# Designing a minibinder against a Sphingomonas PdaC domain protein

An exposed β-sheet poses a mixed chemical problem: hydrophobic side chains lie beside charged ones, and a partner must cover the former without stranding the latter away from water. Such a surface formed the site on this target, a deacetylase PdaC domain-containing protein from Sphingomonas.

Target sequence: MARDAAEARQEARKGSFPFRAYELQKTWKLVTNTPRFLSLSGNVYSYTGGAHGNPGSFGLVWDKAAKRRVGPKAVFVSDAALQAAVGQAFCDRLNAIRTQRRGEAPGHDGPFDACPKIGELTVLLGSSNRNRINRIGLIADPYVAGPYAEGEYEVTLPVTAAVLRAVKPAYRTAFDVAR

Starting 68-residue minibinder: MRPLDAENGEYLFEFKTEEEFKKFLKILRKAFKALNYQVEIDGKRYKVFITAIKDEDNYYIMIDLILL

Backbone model:
């Protein structure tokens, strides 16, 4: 967990690795900019000596009214509420992409056959009109929904009435049902 | 990657004008280039990343500090 990562960095700095090379890159992209929310997608890539690097994705939302950042998941009542609203649609779209990449439908009992839950996913808030959030982006980083070679999986879903009901009341006016 | 979020920093800056945005960005890049995009704070070493975001008349700069 967090301690393990800190210990690994400390060992690398203290060790006798005269030519140890680290690659570390982080970038942000605009997802959307609405009157209430600035929504950003972040990507990090790190390499600390191994077969491959470690990519990761992040979402960030800036609440312009409150003048503070909010985690994209924190605009919802809970991860479970968002899961209930989008879980099946996400799983259907994910499995279609898995089938395309693998050449066959996923099985039932393998390590990359189940659909990740919201807690394992990066959530992004998007908009088709730059006025209200009406899209939900869901990213499974490598190793979340498939092995490293399959890369990341990204699904964009519309904000439905069910999704809107999962949004905290304080934020609902910043969302709209997609049409 | 699994950074400890309390150890990493993310600093978002908003600018009213493109002029202020370009001026601040130039100052930041010059300063951090001189430091090889690394800083030490309270005995911990960080790599610095600067992302510039321009969207119509909205200007933002994100500065990330990632613990090395």
């Amino acid at each position: 967990m967090a301690r393990d990562a800190a210990e690994a960095r400390q060992e690398a700095r203290k060790g006798s690795f005269p030519f140890r090379a680290y690659e570390l890159q982080k970038t942000w992209k605009l997802v959307t900019n609405t009157p209430r929310f600035l929504s950003l997608s972040g990507n990090v890539y790190s390499y600390t000596g191994g077969a491959h690097g470690n990519p990761g994705s992040f979402g960030l939302v800036w609440d312009k009214a409150a003048k503070r950042r909010v985690g994209p998941k924190a605009v919802f009542v809970s991860d479970a509420a968002l899961q209930a609203a989008v879980g099946q649609a996400f799983c259907d779209r994910l499995n279609a992409i898995r089938t395309q990449r693998r050449g066959e439908a996923p099985g039932h009992d393998g390590p990359f056959d189940a659909c990740p839950k919201i807690g394992e996913l990066t959530v992004l808030l998007g908009s088709s009109n730059r006025n209200r959030i009406n899209r939900i982006g869901l990213i499974a980083d490598p190793y979340v929904a498939g092995p490293y070679a399959e890369g990341e999986y990204e699904v964009t879903l519309p904000v439905t009435a069910a999704v809107l009901r999962a949004v905290k009341p304080a934020y609902r006016t910043a969302f709209d049902v997609a049409r | 990657m699994r950074p400890l979020d309390a150890e990493n920093g993310e600093y978002l800056f908003e600018f009213k004008t493109e002029e202020e945005f370009k001026k601040f960005l130039k100052i930041l890049r010059k300063a951090f280039k001189a430091l090889n995009y690394q800083v030490e704070i309270d005995g911990k070493r960080y790599k610095v990343f600067i992302t510039a975001i321009k969207d119509e008349d909205n200007y933002y700069i994100m500065i990330d500090l990632i613990l090395l």

All structures and binding changes were computed by a predictive model, not measured. Each mutant was built on and compared with the current lead, initially the starting design. That design laid its strands across the target's Leu24, Trp28, Leu38 and Leu40, with acidic side chains facing the target's Lys26, Arg69 and Arg130.

## E10R+D55N+M62F+L67I

This mutant was predicted to impair binding severely, and no reliable pose emerged. Binder Glu10 had formed salt bridges with target Lys26 and Arg69, and binder Asp55 with target Arg130. Reversing one charge and removing the other plausibly hurt, though replacing binder Met62 against target Trp28 may also have mattered.

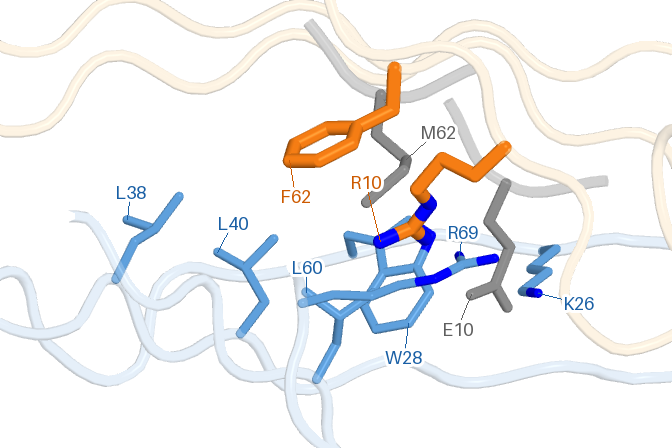
E10R and M62F overlaid on the earlier pose near target Lys26, Trp28 and Arg69, with old side chains gray, new ones orange and target residues blue. Dashes in these pictures mark polar contacts in a single prediction; some don't hold up in repeat predictions, and the text doesn't count them.

## Y60M+L68Y

Predicted binding was essentially unchanged. Binder Met60 kept tyrosine's contact with target Leu38 and reached Leu30, while the binder's residue 68 stayed peripheral. As the pose shifted, binder Leu12 traded target Leu38 and Trp62 for Leu40, so gains and losses may have cancelled. Neither mutation was kept.

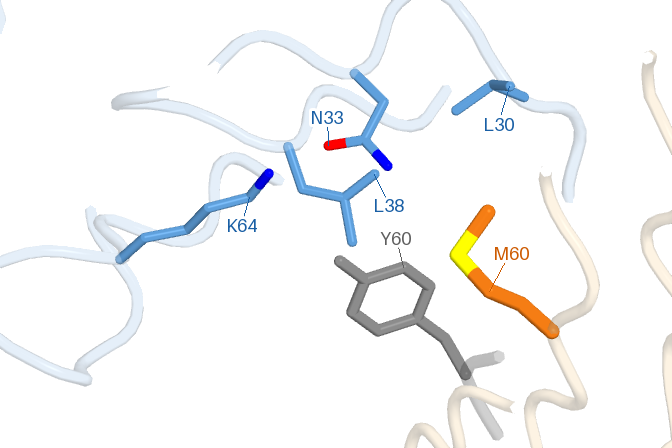
Y60M beside target Leu30, Asn33 and Leu38.

## K22E+N58T

The pair was predicted to improve binding and became the current lead. Binder Asn58 had only grazed target Asn33; threonine packed against it and formed a hydrogen bond. Binder Ile53 also reached target Leu30 in the shifted pose. Threonine suits strands and offers both a methyl and a hydroxyl, making it the likelier contributor, although K22E, in a helix off the interface, was not tested separately.

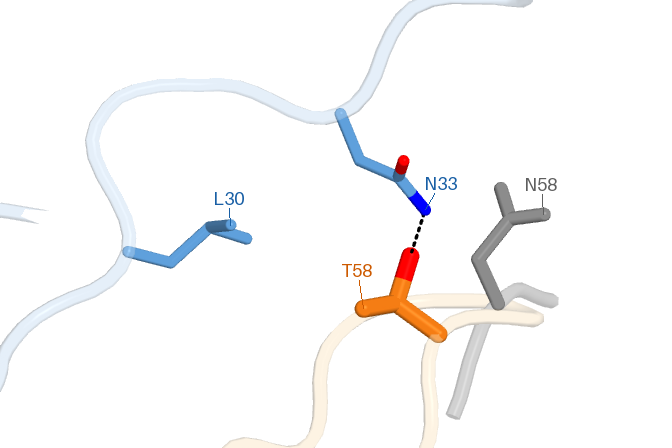
N58T beside target Leu30 and Asn33.

## L4F+D64T+L65Y+L67Y

A large impairment of binding was predicted. Binder Thr64 preserved aspartate's hydrogen bond to target Trp28 but, being neutral, lost the salt bridge to Lys26. The new aromatics at binder positions 4 and 67 gave up leucine contacts with target Trp62 and Pro18, respectively, and Tyr65 found no steady partner.

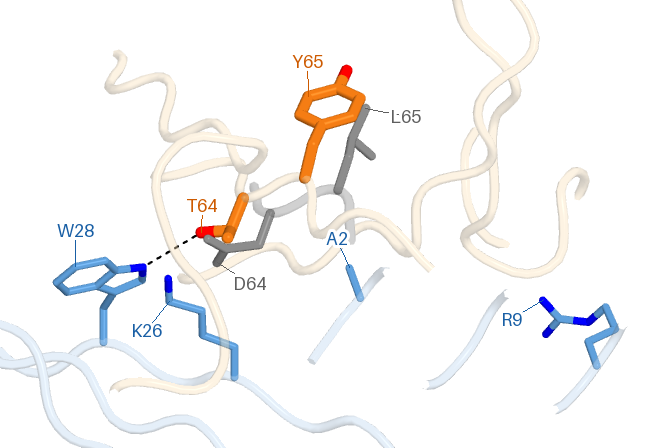
D64T and L65Y with target Arg9, Lys26 and Trp28.

## D64G+L65F

These mutations were also predicted to impair binding sharply. Glycine erased binder Asp64's contacts with target Lys26 and Trp28, and its flexibility may have loosened the strand. Binder position 65 had no steady target contact before or after, which pointed toward D64G without isolating it.

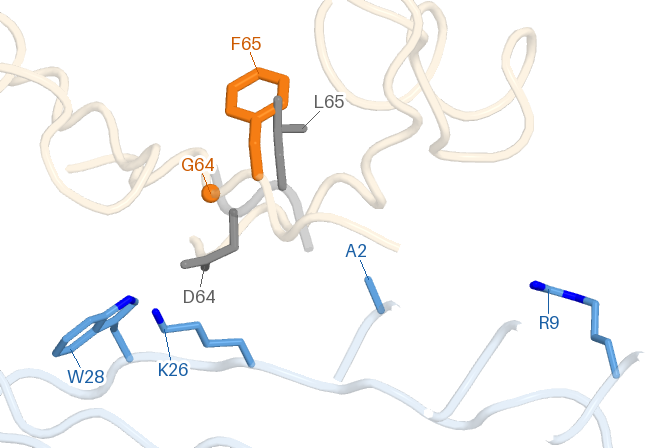
D64G and L65F with target Arg9, Lys26 and Trp28.

## K47R+F49Y+D55Y+L68I

The prediction showed no appreciable change in binding, and the current lead stayed. Binder Arg47 lost lysine's hydrogen bond to the backbone of target Leu24, but binder Tyr49 supplied one while giving up packing on Lys26. Binder Tyr55 replaced a salt bridge to target Arg130 with packing, suggesting that this ion pair was negotiable.

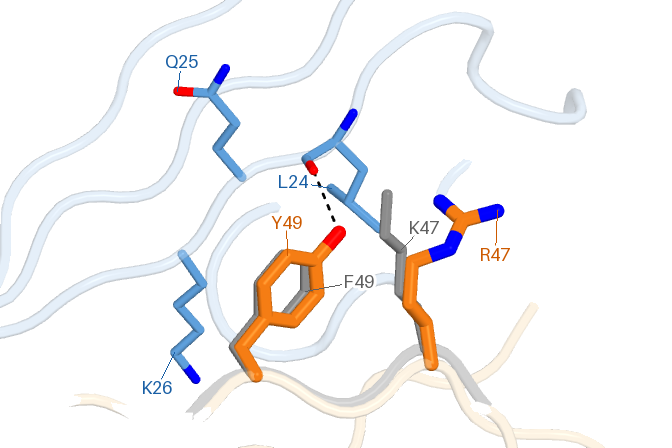
F49Y and K47R beside target Leu24, Gln25 and Lys26.

## E10D+T51N+D64V+L68F

This combination was predicted to impair binding. Binder Asp10 still paired with target Lys26 and Arg69, but the shorter side chain lost Trp28 and Arg13. Binder Val64 packed on target Lys26 without aspartate's salt bridge or hydrogen bond. Binder Asn51 added contact with target Thr27, apparently too little to compensate.

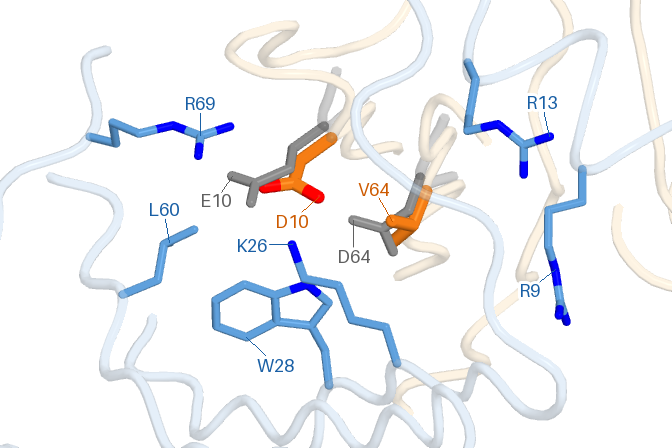
E10D and D64V with target Arg13, Lys26, Trp28 and Arg69.

## L4M+I41M+Y60E+L65V

Predicted binding was heavily impaired, and the model could not place the binder confidently. Binder Tyr60 had rested on target Leu38, where a carboxylate would probably pay for shedding water. Binder Leu4's contact with target Trp62 was also at stake, so the cause remained uncertain.

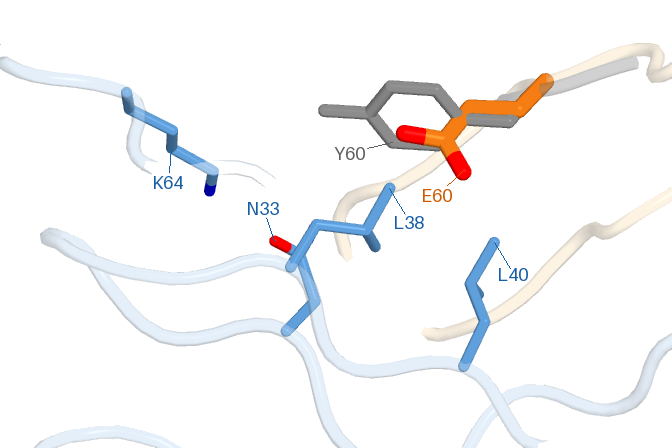
Y60E overlaid on the earlier pose near target Asn33, Leu38 and Leu40.

## E10R+L65D

Together these were predicted to impair binding. Binder Arg10 put positive charge beside target Lys26 and Arg69, glutamate's former partners, making repulsion a likely cause. In the shifted pose, binder Ile53 left target Leu30 and Leu40. Binder Asp65 made no steady target contact, though it could have disturbed the fold.

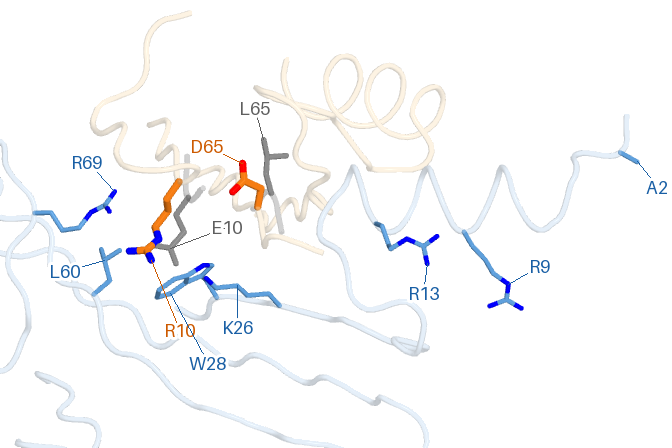
E10R and L65D with target Arg13, Lys26, Trp28 and Arg69.

## K16D+L28V+N36G+K47R

This mutant was predicted to improve binding, and all its mutations passed into the current lead. The contacts explained little: binder positions 16, 28 and 36 lay off the interface, and Arg47 packed on target Leu24 without lysine's hydrogen bond. The pose shifted, letting binder Glu10's backbone hydrogen-bond to target Arg69, so the benefit may have been indirect.

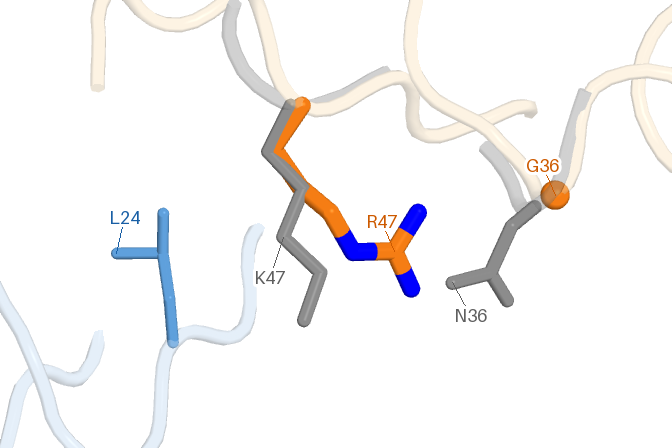
K47R and N36G with target Leu24.

## E56S+D64E

The model predicted greatly impaired binding. Binder Ser56 lost glutamate's salt bridge to target Arg130. Binder Glu64 kept aspartate's interactions with target Lys26 and Trp28, yet binder Glu10 lost its salt bridge to Lys26 and its backbone hydrogen bond to Arg69. The longer acid may have disrupted its neighbor, although E56S could equally have been responsible.

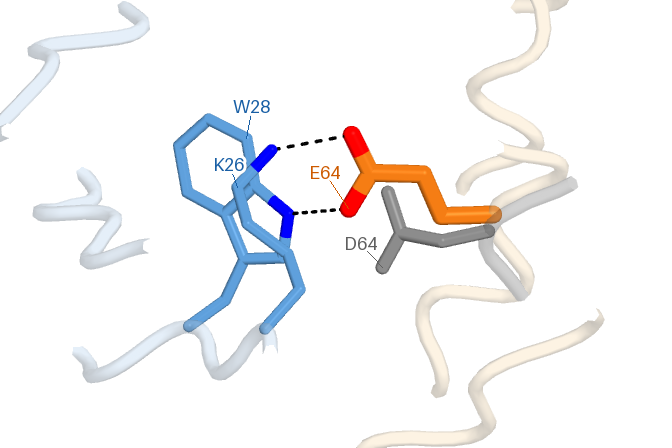
D64E beside target Lys26 and Trp28.

## L4F+E10D+D57E+Y60W

Binding was predicted to be strongly impaired. Binder Phe4 again failed to hold target Trp62, and binder Asp10 again fell short of Trp28. As the pose moved, binder Asp5 lost target Trp62 and Arg69. Binder Trp60 still covered target Leu38, so the damage seemed concentrated around the binder's first two strands.

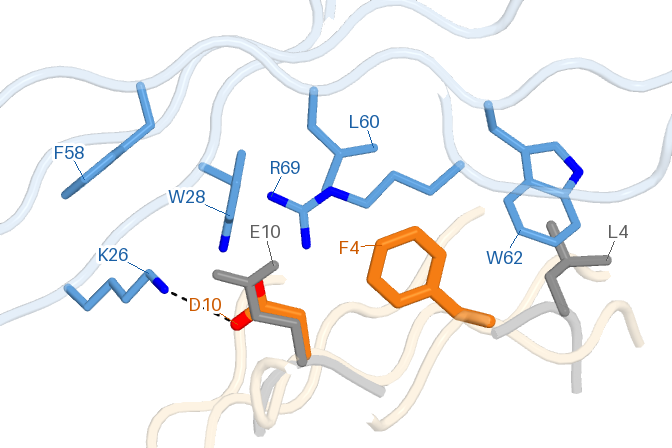
E10D and L4F with target Lys26, Trp28, Trp62 and Arg69.

## D5F+F49D+T51L+T58L

This set was predicted to impair binding drastically, leaving no dependable pose. It removed binder Asp5's charge pairing with target Arg69 and binder Thr58's hydrogen bond to target Asn33. It also put an acid where binder Phe49 had covered target Leu24, Gln25 and Lys26. Any of these could have contributed.

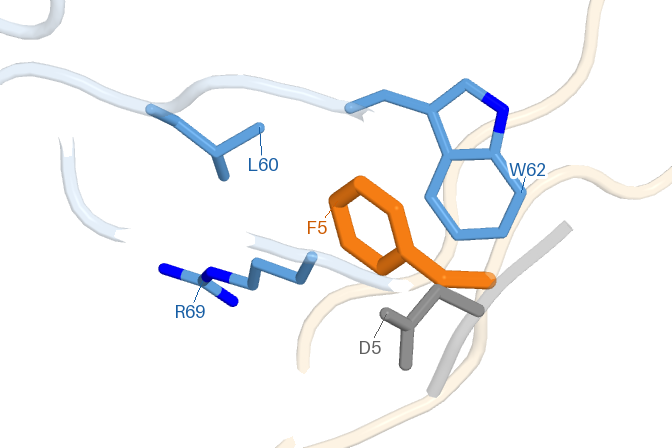
D5F with target Leu60, Trp62 and Arg69.

## E7R+L12M+T51L+D64H

Here the predicted impairment of binding was large. Binder Arg7 abandoned glutamate's salt bridge to target Arg69. Binder His64 offered target Lys26 only packing and a hydrogen bond, and binder Glu10 lost Lys26 and Trp28. Binder Met12 and Leu51 gained packing on target Trp62 and Leu40, respectively, but apparently could not replace the charge pairing.

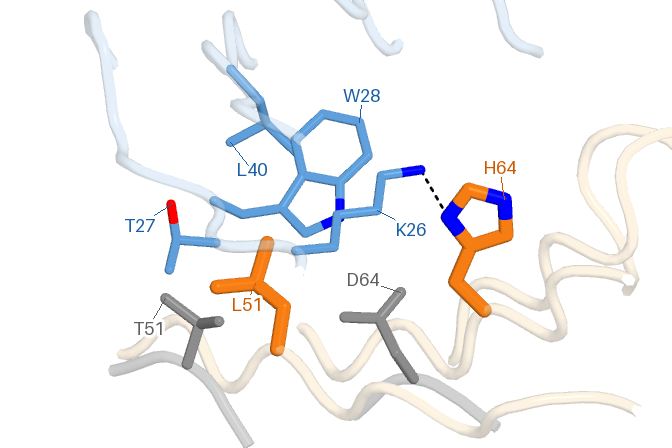
D64H and T51L beside target Lys26, Trp28 and Leu40.

## E10Q+T51H

The pair was predicted to impair binding. Binder Gln10, similar in size to glutamate but neutral, hydrogen-bonded to target Arg69 yet lost the salt bridges and the Trp28 contact. Binder His51 spread onto target Lys26 and Thr27. The result suggested that position 10 needed charge as well as length, though histidine's share was unknown.

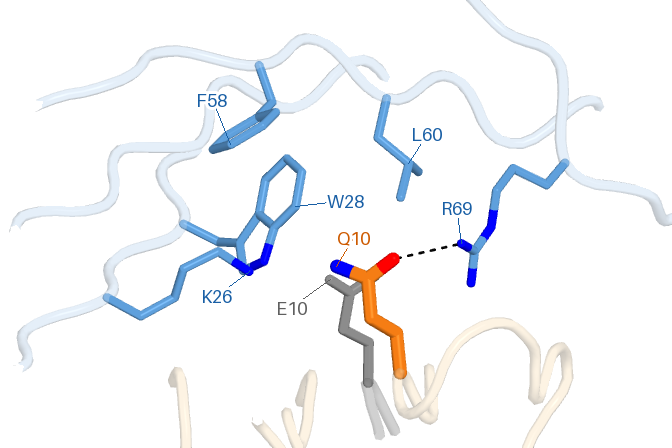
E10Q with target Lys26, Trp28 and Arg69.

## D5Y+E7H+L12M+I53Y

A severe impairment of binding was predicted, with no trustworthy pose. Binder Asp5 and Glu7 had both paired with target Arg69, and neither replacement was acidic. Tyrosine may also have been too bulky where binder Ile53 had fitted against target Leu30 and Leu40.

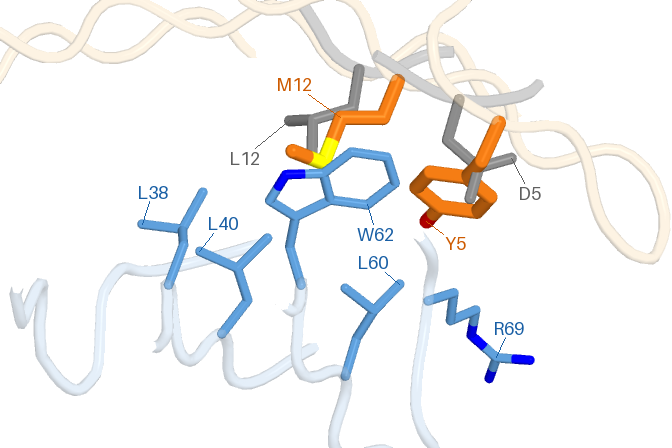
D5Y and L12M with target Leu38, Leu40, Trp62 and Arg69.

## E7R+E10M+Y60F+L68Y

These mutations were predicted to impair binding substantially. Binder Arg7 brought like charge near target Arg69. Binder Met10 packed on target Trp28 and Leu60 but could not neutralize Lys26 or Arg69. Binder Phe60 retained target Leu38 and binder Tyr68 stayed marginal, so the lost acids were the likelier cause.

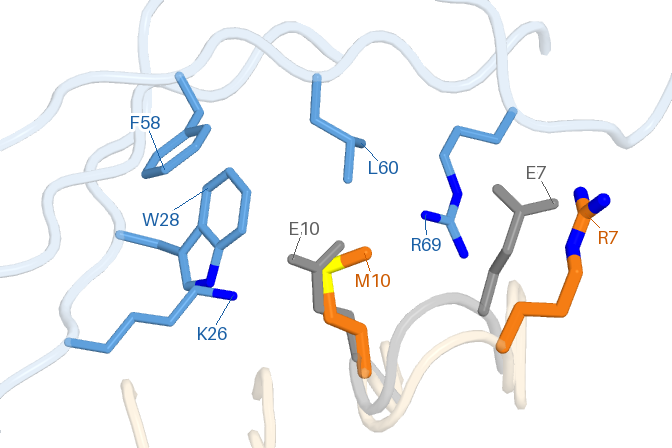
E10M and E7R with target Lys26, Trp28, Leu60 and Arg69.

## The final design and the target's preferences

The best design carried K16D+K22E+L28V+N36G+K47R+N58T. It had a confidently modelled interface and was predicted to bind far better than the start.

Final sequence: MRPLDAENGEYLFEFDTEEEFEKFLKIVRKAFKALGYQVEIDGKRYRVFITAIKDEDTYYIMIDLILL

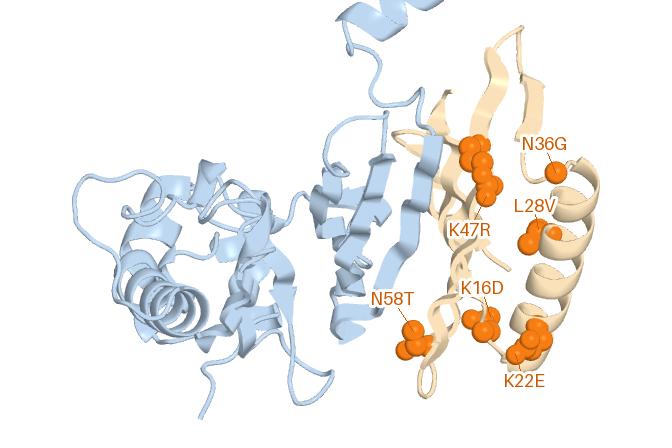
The final complex, with the target pale blue, the binder pale orange and side chains that differ from the start as orange spheres.

Because mutations always came in groups, the preferences of single positions remained inferences. Most consistently, the predictions favored binder acids around target Lys26 and Arg69: Asp5 and Glu7 facing Arg69, Glu10 spanning both, and Asp64 pairing with Lys26 while hydrogen-bonding to Trp28. Binder Glu56 supplied another acid at target Arg130.

Around these charges, the favored design placed binder Leu4 on target Trp62, Phe49 and Ile66 on Leu24 and Lys26, Thr51 and Met62 on Trp28, and Ile53 on Leu30 and Leu40. It used a small hydrogen-bonding side chain, binder Thr58, at target Asn33, and an uncharged, largely hydrophobic one at binder position 60 over target Leu38.

The predictions argued against positive charge at binder positions 7 and 10, neutralizing or resizing Glu10 and Asp64, placing acids at hydrophobic positions 49 and 60, and trading salt bridges to target Lys26 and Arg69 for extra packing.